# Fitting a minibinder to a UspA domain

The site on this UspA domain-containing protein from Natrialbaceae posed a problem of mixed chemistry. Its helices, strands and loops placed greasy side chains close to charges of both signs. A binder had to cover nonpolar surface without leaving polar groups stripped of water and short of partners.

Target sequence: MVIIAAVDQTEPNDDVVREGRRLADAFGAPLHVVHALDRSTFIELERGQVEDEGETVPLEEVRGMGQTIASEALERIGVEGTPVGLVGEPAEEIIDYADRNDASHIVLGGRSRSPVGKALFGSVTQSVLLNTSRPVVSVHNEEA

The starting minibinder had 63 residues, including three strands and a helix.

Starting sequence: DSDREDFEFGDRVFPVATITDKPTGRRVIVYFPYPDNENEAEIERRRRRFRRVRRFYEEDFRR

Predicted complex (target, then binder):
């Protein structure tokens, strides 16, 4: 049983990791901070360009970058946790990882400006909500 | 502050709790997706988990 905090490259990561740690402490569970990265995004981040047709990269380099992103998020907050890199479509990989590890909660960030019931989500959060049966904690900042 | 309401997305309806820490503007929204075919015991287990998480945030935001 674990708490999963899914982070991306943007600023909301700090609040997601912080809330994941608080839940992990309250429920007596380990915190896993995950980042899922597909090959195209890896190439854009590593090289500053879009993927060319036929270009290949080793799976472990993609996973390694994801793990580094998660590790850096933990370091910025200064909390204990397990950084995890996942390779593939983010929503699918987050749900898959949660199921493999019997996660009790999935923590995600968002930039919703609507009241609950009319929330606007990014595609990752939307896909997770529609396809998981696990509780989802969404952390939103008042800043846009 | 915490509110309880149902969240509609597509044709699904989720129990939701919204907890706002007014001094910081931070908002936590907890969604509890019910699988269509779960038995009553598992549904009740998920509801207990939902209430624990909601209570935790309500207590925390009062500080």
């Amino acid at each position: 049983m674990v708490i999963i905090a899914a982070v991306d490259q943007t600023e909301p990561n700090d609040d997601v990791v912080r809330e994941g740690r608080r839940l992990a402490d309250a429920f007596g569970a380990p915190l896993h901070v995950v980042h899922a990265l597909d090959r195209s995004t890896f190439i854009e981040l590593e090289r500053g360009q879009v993927e060319d047709e036929g270009e290949t990269v080793p799976l472990e380099e993609v996973r390694g970058m994801g793990q580094t992103i998660a590790s850096e998020a933990l370091e910025r907050i200064g909390v204990e946790g397990t950084p995890v890199g996942l390779v593939g479509e983010p929503a699918e990989e987050i749900i898959d990882y949660a199921d493999r590890n019997d996660a009790s909660h999935i923590v995600l960030g968002g930039r919703s400006r609507s009241p609950v019931g009319k929330a606007l989500f990014g595609s990752v959060t939307q896909s997770v909500l529609l396809n998981t049966s696990r509780p989802v904690v969404s952390v939103h900042n008042e800043e846009a | 502050d915490s509110d309880r309401e149902d969240f509609e997305f597509g044709d699904r309806v989720f129990p939701v709790a919204t907890i706002t820490d007014k001094p910081t503007g931070r908002r936590v929204i907890v969604y509890f997706p019910y699988p269509d075919n779960e038995n009553e015991a598992e549904i009740e287990r998920r509801r207990r988990r939902f209430r624990r998480v909601r209570r935790f945030y309500e207590e925390d935001f009062r500080r």

All structures and binding changes described here were predicted by computation, and none was observed experimentally. Mutations were always in the binder, and each design was compared with the parent sequence, meaning the best one up to that point.

## Design 1: I29->T, R46->Y, R52->I

I29 in the third strand became polar, while R46 and R52 in the helix lost their charges. The starting binder could not be placed reliably on the target, so none had known contacts. The combination was predicted to be neutral. Placement remained uncertain, and the parent sequence stayed.

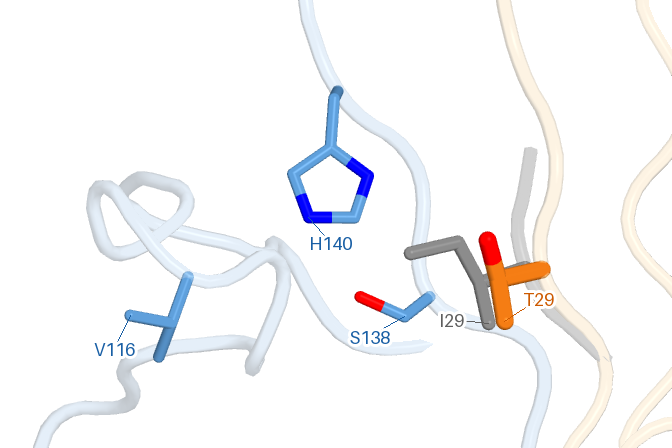
I29->T near target V116, S138 and H140, with the old side chain gray, the new one orange and target residues blue. Throughout, dashed lines are the polar contacts of just the one model drawn; the description keeps to bonds found in a majority of the models.

## Design 2: Y31->M, R49->F

These mutations removed an aromatic ring from the third strand and added one to the helix, at positions without established partners. The design ranked about level with the parent sequence and was set aside. It too lacked a dependable binding mode.

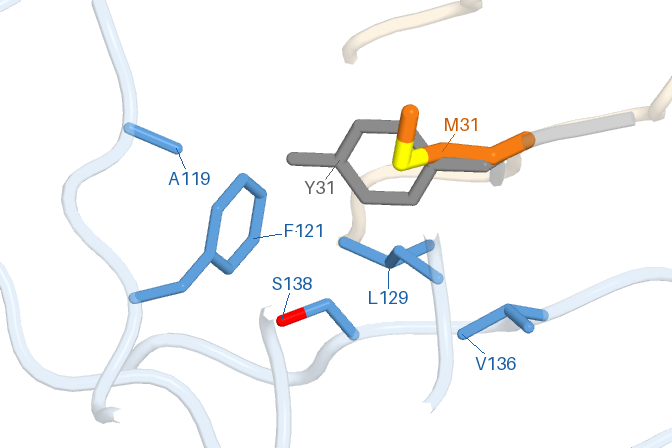
Y31->M near target F121, L129 and V136.

## Design 3: F7->L, I29->V, Y57->E

F7 and I29 in the strands became smaller, and Y57 in the helix became acidic. Their original contacts were unknown. The set was predicted to be deleterious and was dropped. Lost nonpolar surface was a possible cause, but there was no reliable complex to check.

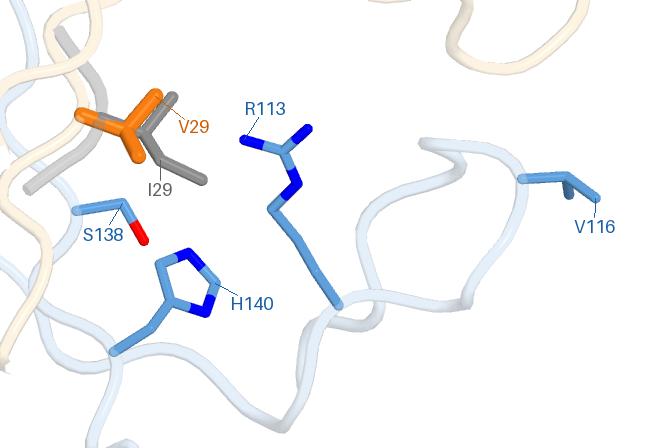
I29->V near target V116, S138 and H140.

## Design 4: R52->L, D60->L

Leucine replaced two charged helix residues, neither with a known partner. This design ranked worse and was discarded. The extra hydrophobicity did not settle the binder on the target.

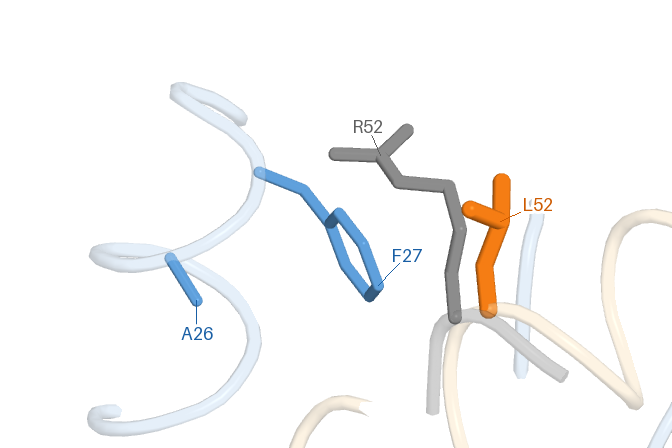
R52->L near target A26 and F27.

## Design 5: P35->E, Y57->F

Loop residue P35 became glutamate, and Y57 lost its hydroxyl, again with no contacts to go on. The pair was expected to hurt binding and was not kept. The docking stayed too uncertain to show why.

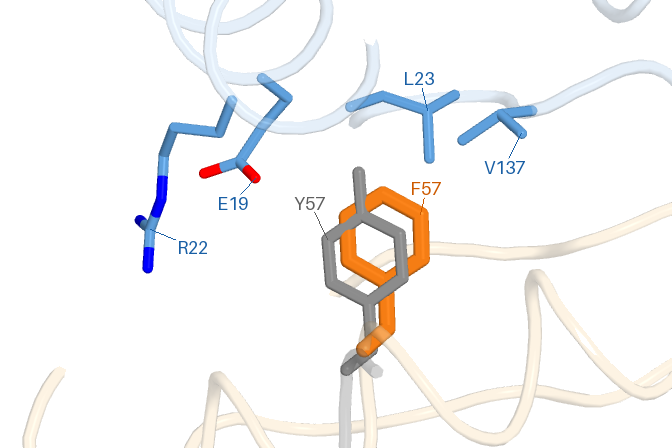
Y57->F near target E19, R22, L23 and V137.

## Design 6: F7->D, F14->H, R46->E

Phenylalanines in the first two strands became polar, and the charge at helix position 46 was reversed. None had an assigned contact. The predicted effect was neutral, leaving the parent sequence in place. With neither sequence convincingly docked, this said little about the value of the rings.

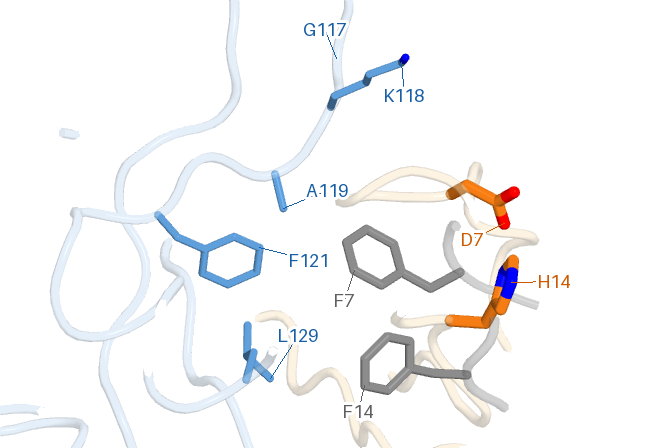
F7->D and F14->H near target A119, F121 and L129.

## Design 7: R52->Y, D60->P

Helix residues R52 and D60, still without known partners, became tyrosine and proline. The design ranked worse and was abandoned. Proline may have disturbed the helix, although no trustworthy complex emerged to support that reading.

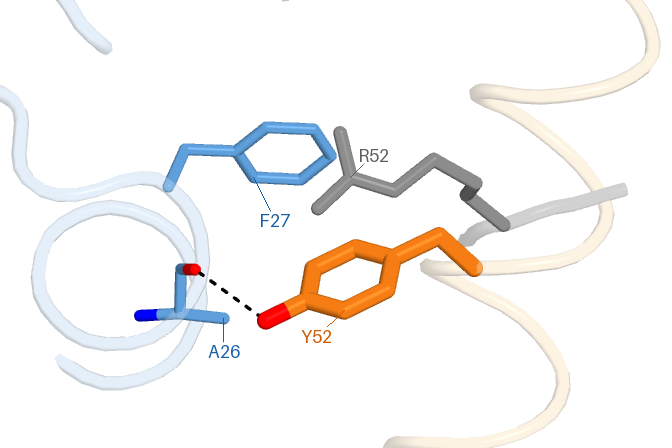
R52->Y near target A26 and F27.

## Design 8: R49->F, F61->Y

In the helix, R49 became aromatic and F61 gained a hydroxyl. Neither had defined contacts beforehand. The pair was predicted to be beneficial, and this design became the parent sequence.

The binder now had a credible position. F49 lay against target F27, H105 and P135, while Y61 packed against and hydrogen-bonded to target E19 and R22. A ring on a largely nonpolar patch and a hydroxyl among charges plausibly anchored separate parts of the helix. R49->F had not been enough in design 2, so either Y61 contributed here or losing Y31 had masked a benefit there.

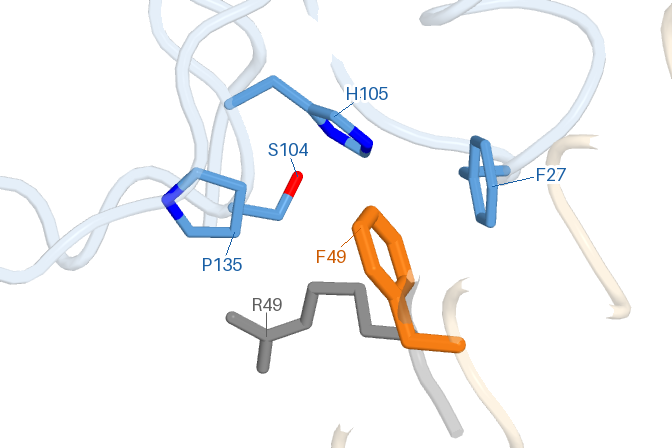
R49->F near target F27, S104, H105 and P135.

## Design 9: F32->L, R46->N, F56->V

Loop residue F32 had rested on target P135. In the helix, R46 had grazed target S133, and F56 had covered target R22, L23 and A26. The mutated design ranked better and was carried forward.

L32 and V56 kept the same partners with less bulk, while N46 made no persistent contact. Binder Y57 gained packing against target R22, though Y61 lost its hydrogen bond to target E19 and binder D21 came close to that like charge. Smaller side chains may have let the helix seat more comfortably, but no single mutation could be credited.

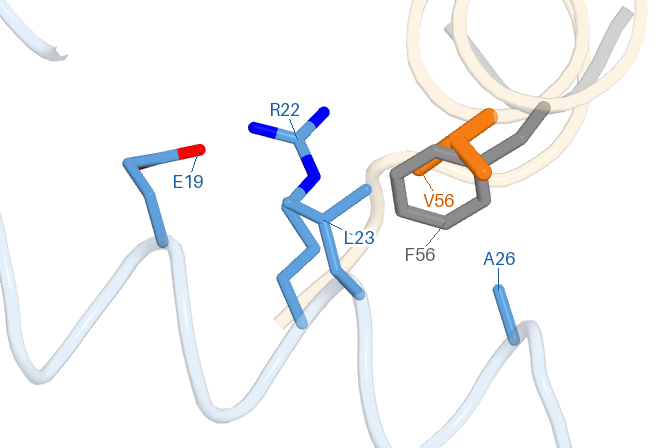
F56->V near target R22, L23 and A26.

## Design 10: V28->I, P35->E

V28 in the third strand had only brushed target V137 and S138, and P35 had no lasting contact. These mutations were expected to help, and both entered the parent sequence.

I28 packed against target V139, while E35 remained free of the target. Isoleucine keeps the branching that suits a strand and reaches slightly farther, a likely advantage here. An indirect effect of E35 on the loop could not be excluded.

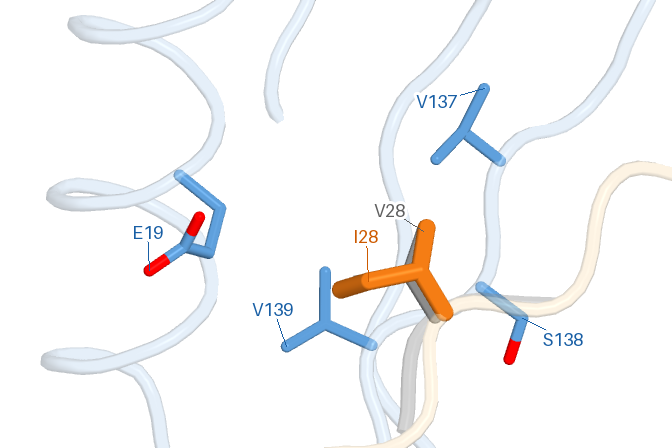
V28->I near target V137, S138 and V139.

## Design 11: V13->R, V53->S

V13 in the second strand had no regular partner, whereas V53 in the helix had packed against target L23 and F27. The pair was predicted to be neutral and was not adopted.

S53 still touched target F27 and now hydrogen-bonded to target H105, while R13 found no partner. Binder V30 gained packing on target V137, but Y31 lost target F121, and D21 lost both its salt bridge to target R22 and its proximity to target E19. The gains and losses may have cancelled.

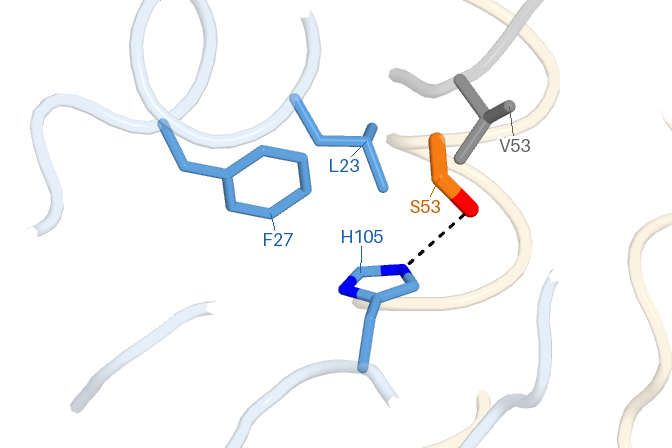
V53->S near target L23, F27 and H105.

## Design 12: D3->E, D11->G, E38->V

D3 lay in the first strand and D11 and E38 in loops, all without sustained target contacts. The design ranked worse, so the parent sequence was retained.

V38 packed on target S133, and neighboring N37 hydrogen-bonded to the target backbone at L130 and T132. E3 and G11 made no stable contacts. However, binder R26 lost packing on target E19 and V139, F49 lost target P135, and R45 approached the like charge of target R134. These costs, or added flexibility from glycine, may have outweighed the gains.

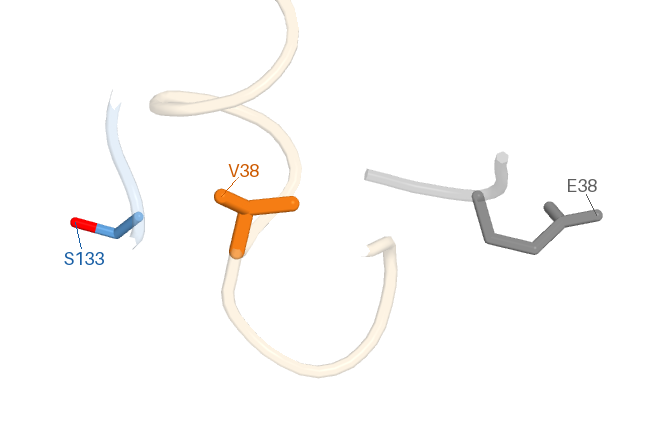
E38->V near target S133, with the old binder superimposed on the new pose.

## Design 13: E38->V, V53->S, R54->V

E38 in the loop and R54 in the helix had no consistent partners, while V53 had sat against target L23 and F27. Together the mutations were predicted to be beneficial, giving a new parent sequence.

V38 again met target S133, and N37 again bonded to the target backbone at L130. S53 packed on target L23 and H105 and hydrogen-bonded to the histidine, while V54 stayed out of the interface. Binder F7 and V30 gained packing on target L129 and V137, respectively. D21 moved away from target E19 but gave up its salt bridge to target R22.

The loop and helix contacts may have reinforced each other. Still, V38 and S53 had each appeared in a design that brought no improvement, so their combination, R54->V or the absence of their earlier companions could have mattered.

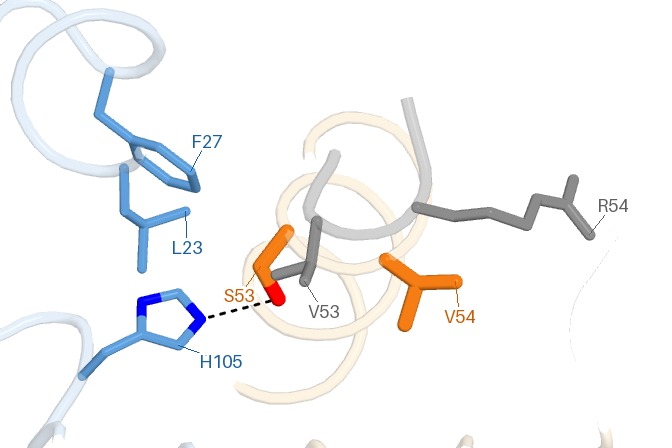
V53->S and R54->V, shown with target L23, F27 and H105.

## Design 14: F9->L, N37->S, R45->L

F9 in the first strand had packed on target Q126 and L130. N37 had bonded to the target backbone at L130 and T132, and helix residue R45 had formed a salt bridge with target D102, near target R134. This design ranked far worse and was rejected.

The binder no longer had a reliable position. Altering an aromatic contact, a hydrogen-bonding amide and a salt bridge at once probably removed too much support, though their shares could not be separated.

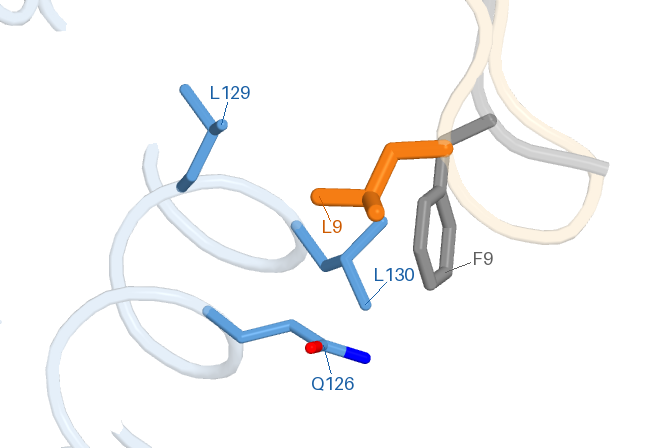
F9->L near target Q126, L129 and L130.

## Design 15: R26->V, N37->D, F49->L

R26 in the third strand had formed salt bridges with target D15 and E19, close to target R18. N37 had held the target backbone at L130 and T132, and F49 had packed on target F27, S104 and H105. The mutations were expected to hurt and were not kept.

V26 merely skimmed target V139, H140 and N141, and D37 lost its hold, consistent with aspartate lacking the amide hydrogens that can bond to backbone carbonyls. L49 retained target F27, S104 and a backbone hydrogen bond with H105, but no longer packed on the histidine. Any of these losses could have contributed.

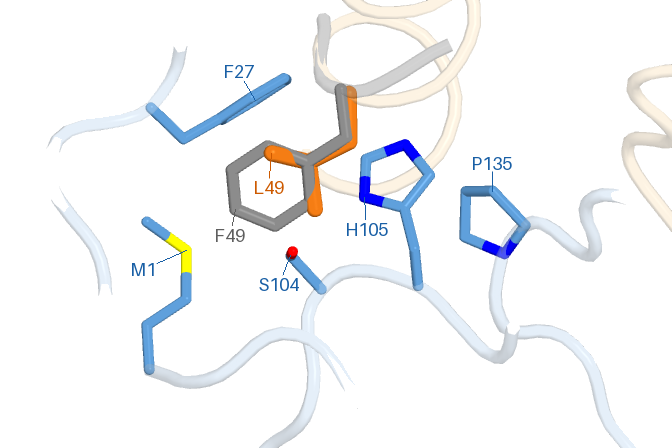
F49->L near target F27, S104, H105 and P135.

## Design 16: F9->I, E40->K

F9 had covered target Q126 and L130, while E40 in the helix had no steady partner. The pair was predicted to be deleterious, and the parent sequence stood.

I9 kept those contacts and added target L129, while K40 engaged nothing. However, binder F7 lost target L129 and F14 lost target L130. As design 14 also hinted, an aliphatic residue at position 9 may have supported this aromatic cluster less well, although the charge reversal remained another explanation.

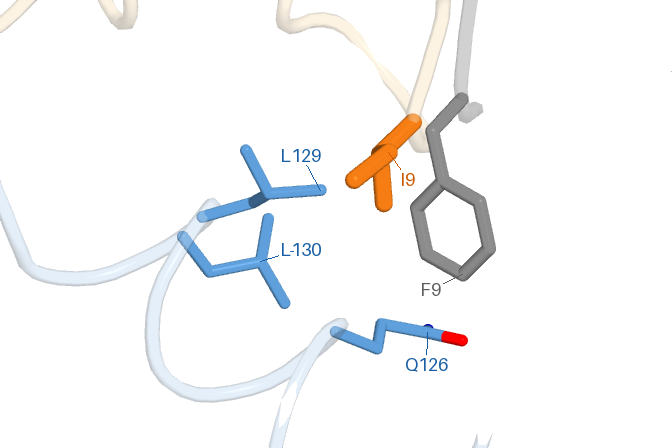
F9->I near target Q126, L129 and L130.

## Design 17: R26->A, D36->P

R26 had paired with target D15 and E19, and loop residue D36 had no enduring contact. The design ranked worse and was not taken forward.

A26 only grazed target H140 and E142, and P36 found no partner. Binder L32, P33 and E35 gained packing on the target's nearby loop, but F7 and F14 lost target L129 and L130. As with valine, the missing salt bridges were a likely cost, and proline may also have shifted the binder's loop.

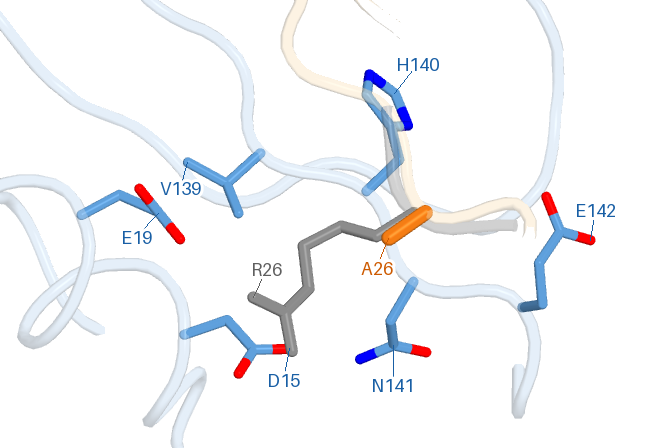
R26->A near target D15, E19, H140 and E142.

## The overall best design

Design 13, carrying the mutations of designs 8, 9 and 10 along with its own, ranked far better than the start and had a confidently predicted interface.

Final sequence: DSDREDFEFGDRVFPVATITDKPTGRRIIVYLPYEDNVNEAEIERNRRFFRRSVRVYEEDYRR

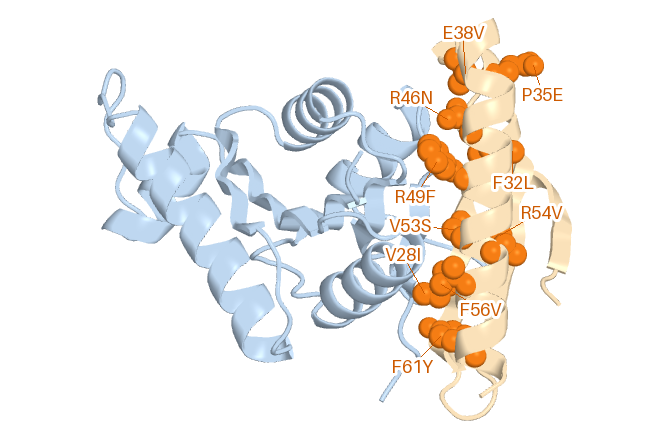
The whole final complex, with the target pale blue, the binder pale orange and side chains that differ from the start shown as orange spheres.

## What the target wanted

The predictions favored a binder that paired with the target's strand. Backbone hydrogen bonds joined binder R27, I29 and Y31 to target H140, S138 and V136, with branched I28 and V30 covering target V139 and V137. Aromatic F7, F9, F14 and Y31 shared the patch around target F121, L129 and L130.

Along the binder's helix, the models favored a ring at 49 against target F27 and H105, a small hydroxyl-bearing residue at 53 for target H105, and a compact hydrophobe at 56 over target L23 and A26. Tyrosines at 57 and 61 combined well with target E19, bonding to it directly.

The preferred polar anchors were arginine at 26 for target D15 and E19, arginine at 45 for target D102, and aspartate at 60 for target R22. Asparagines at 37 and 46 bonded to the backbone of the target's L130 to S133 stretch, beside a small nonpolar residue at 38.

The predictions argued against shortening R26, replacing the amide of N37, or trading the rings at 9 and 49 for aliphatic side chains. Because every design combined mutations, these preferences remained inferences about individual positions.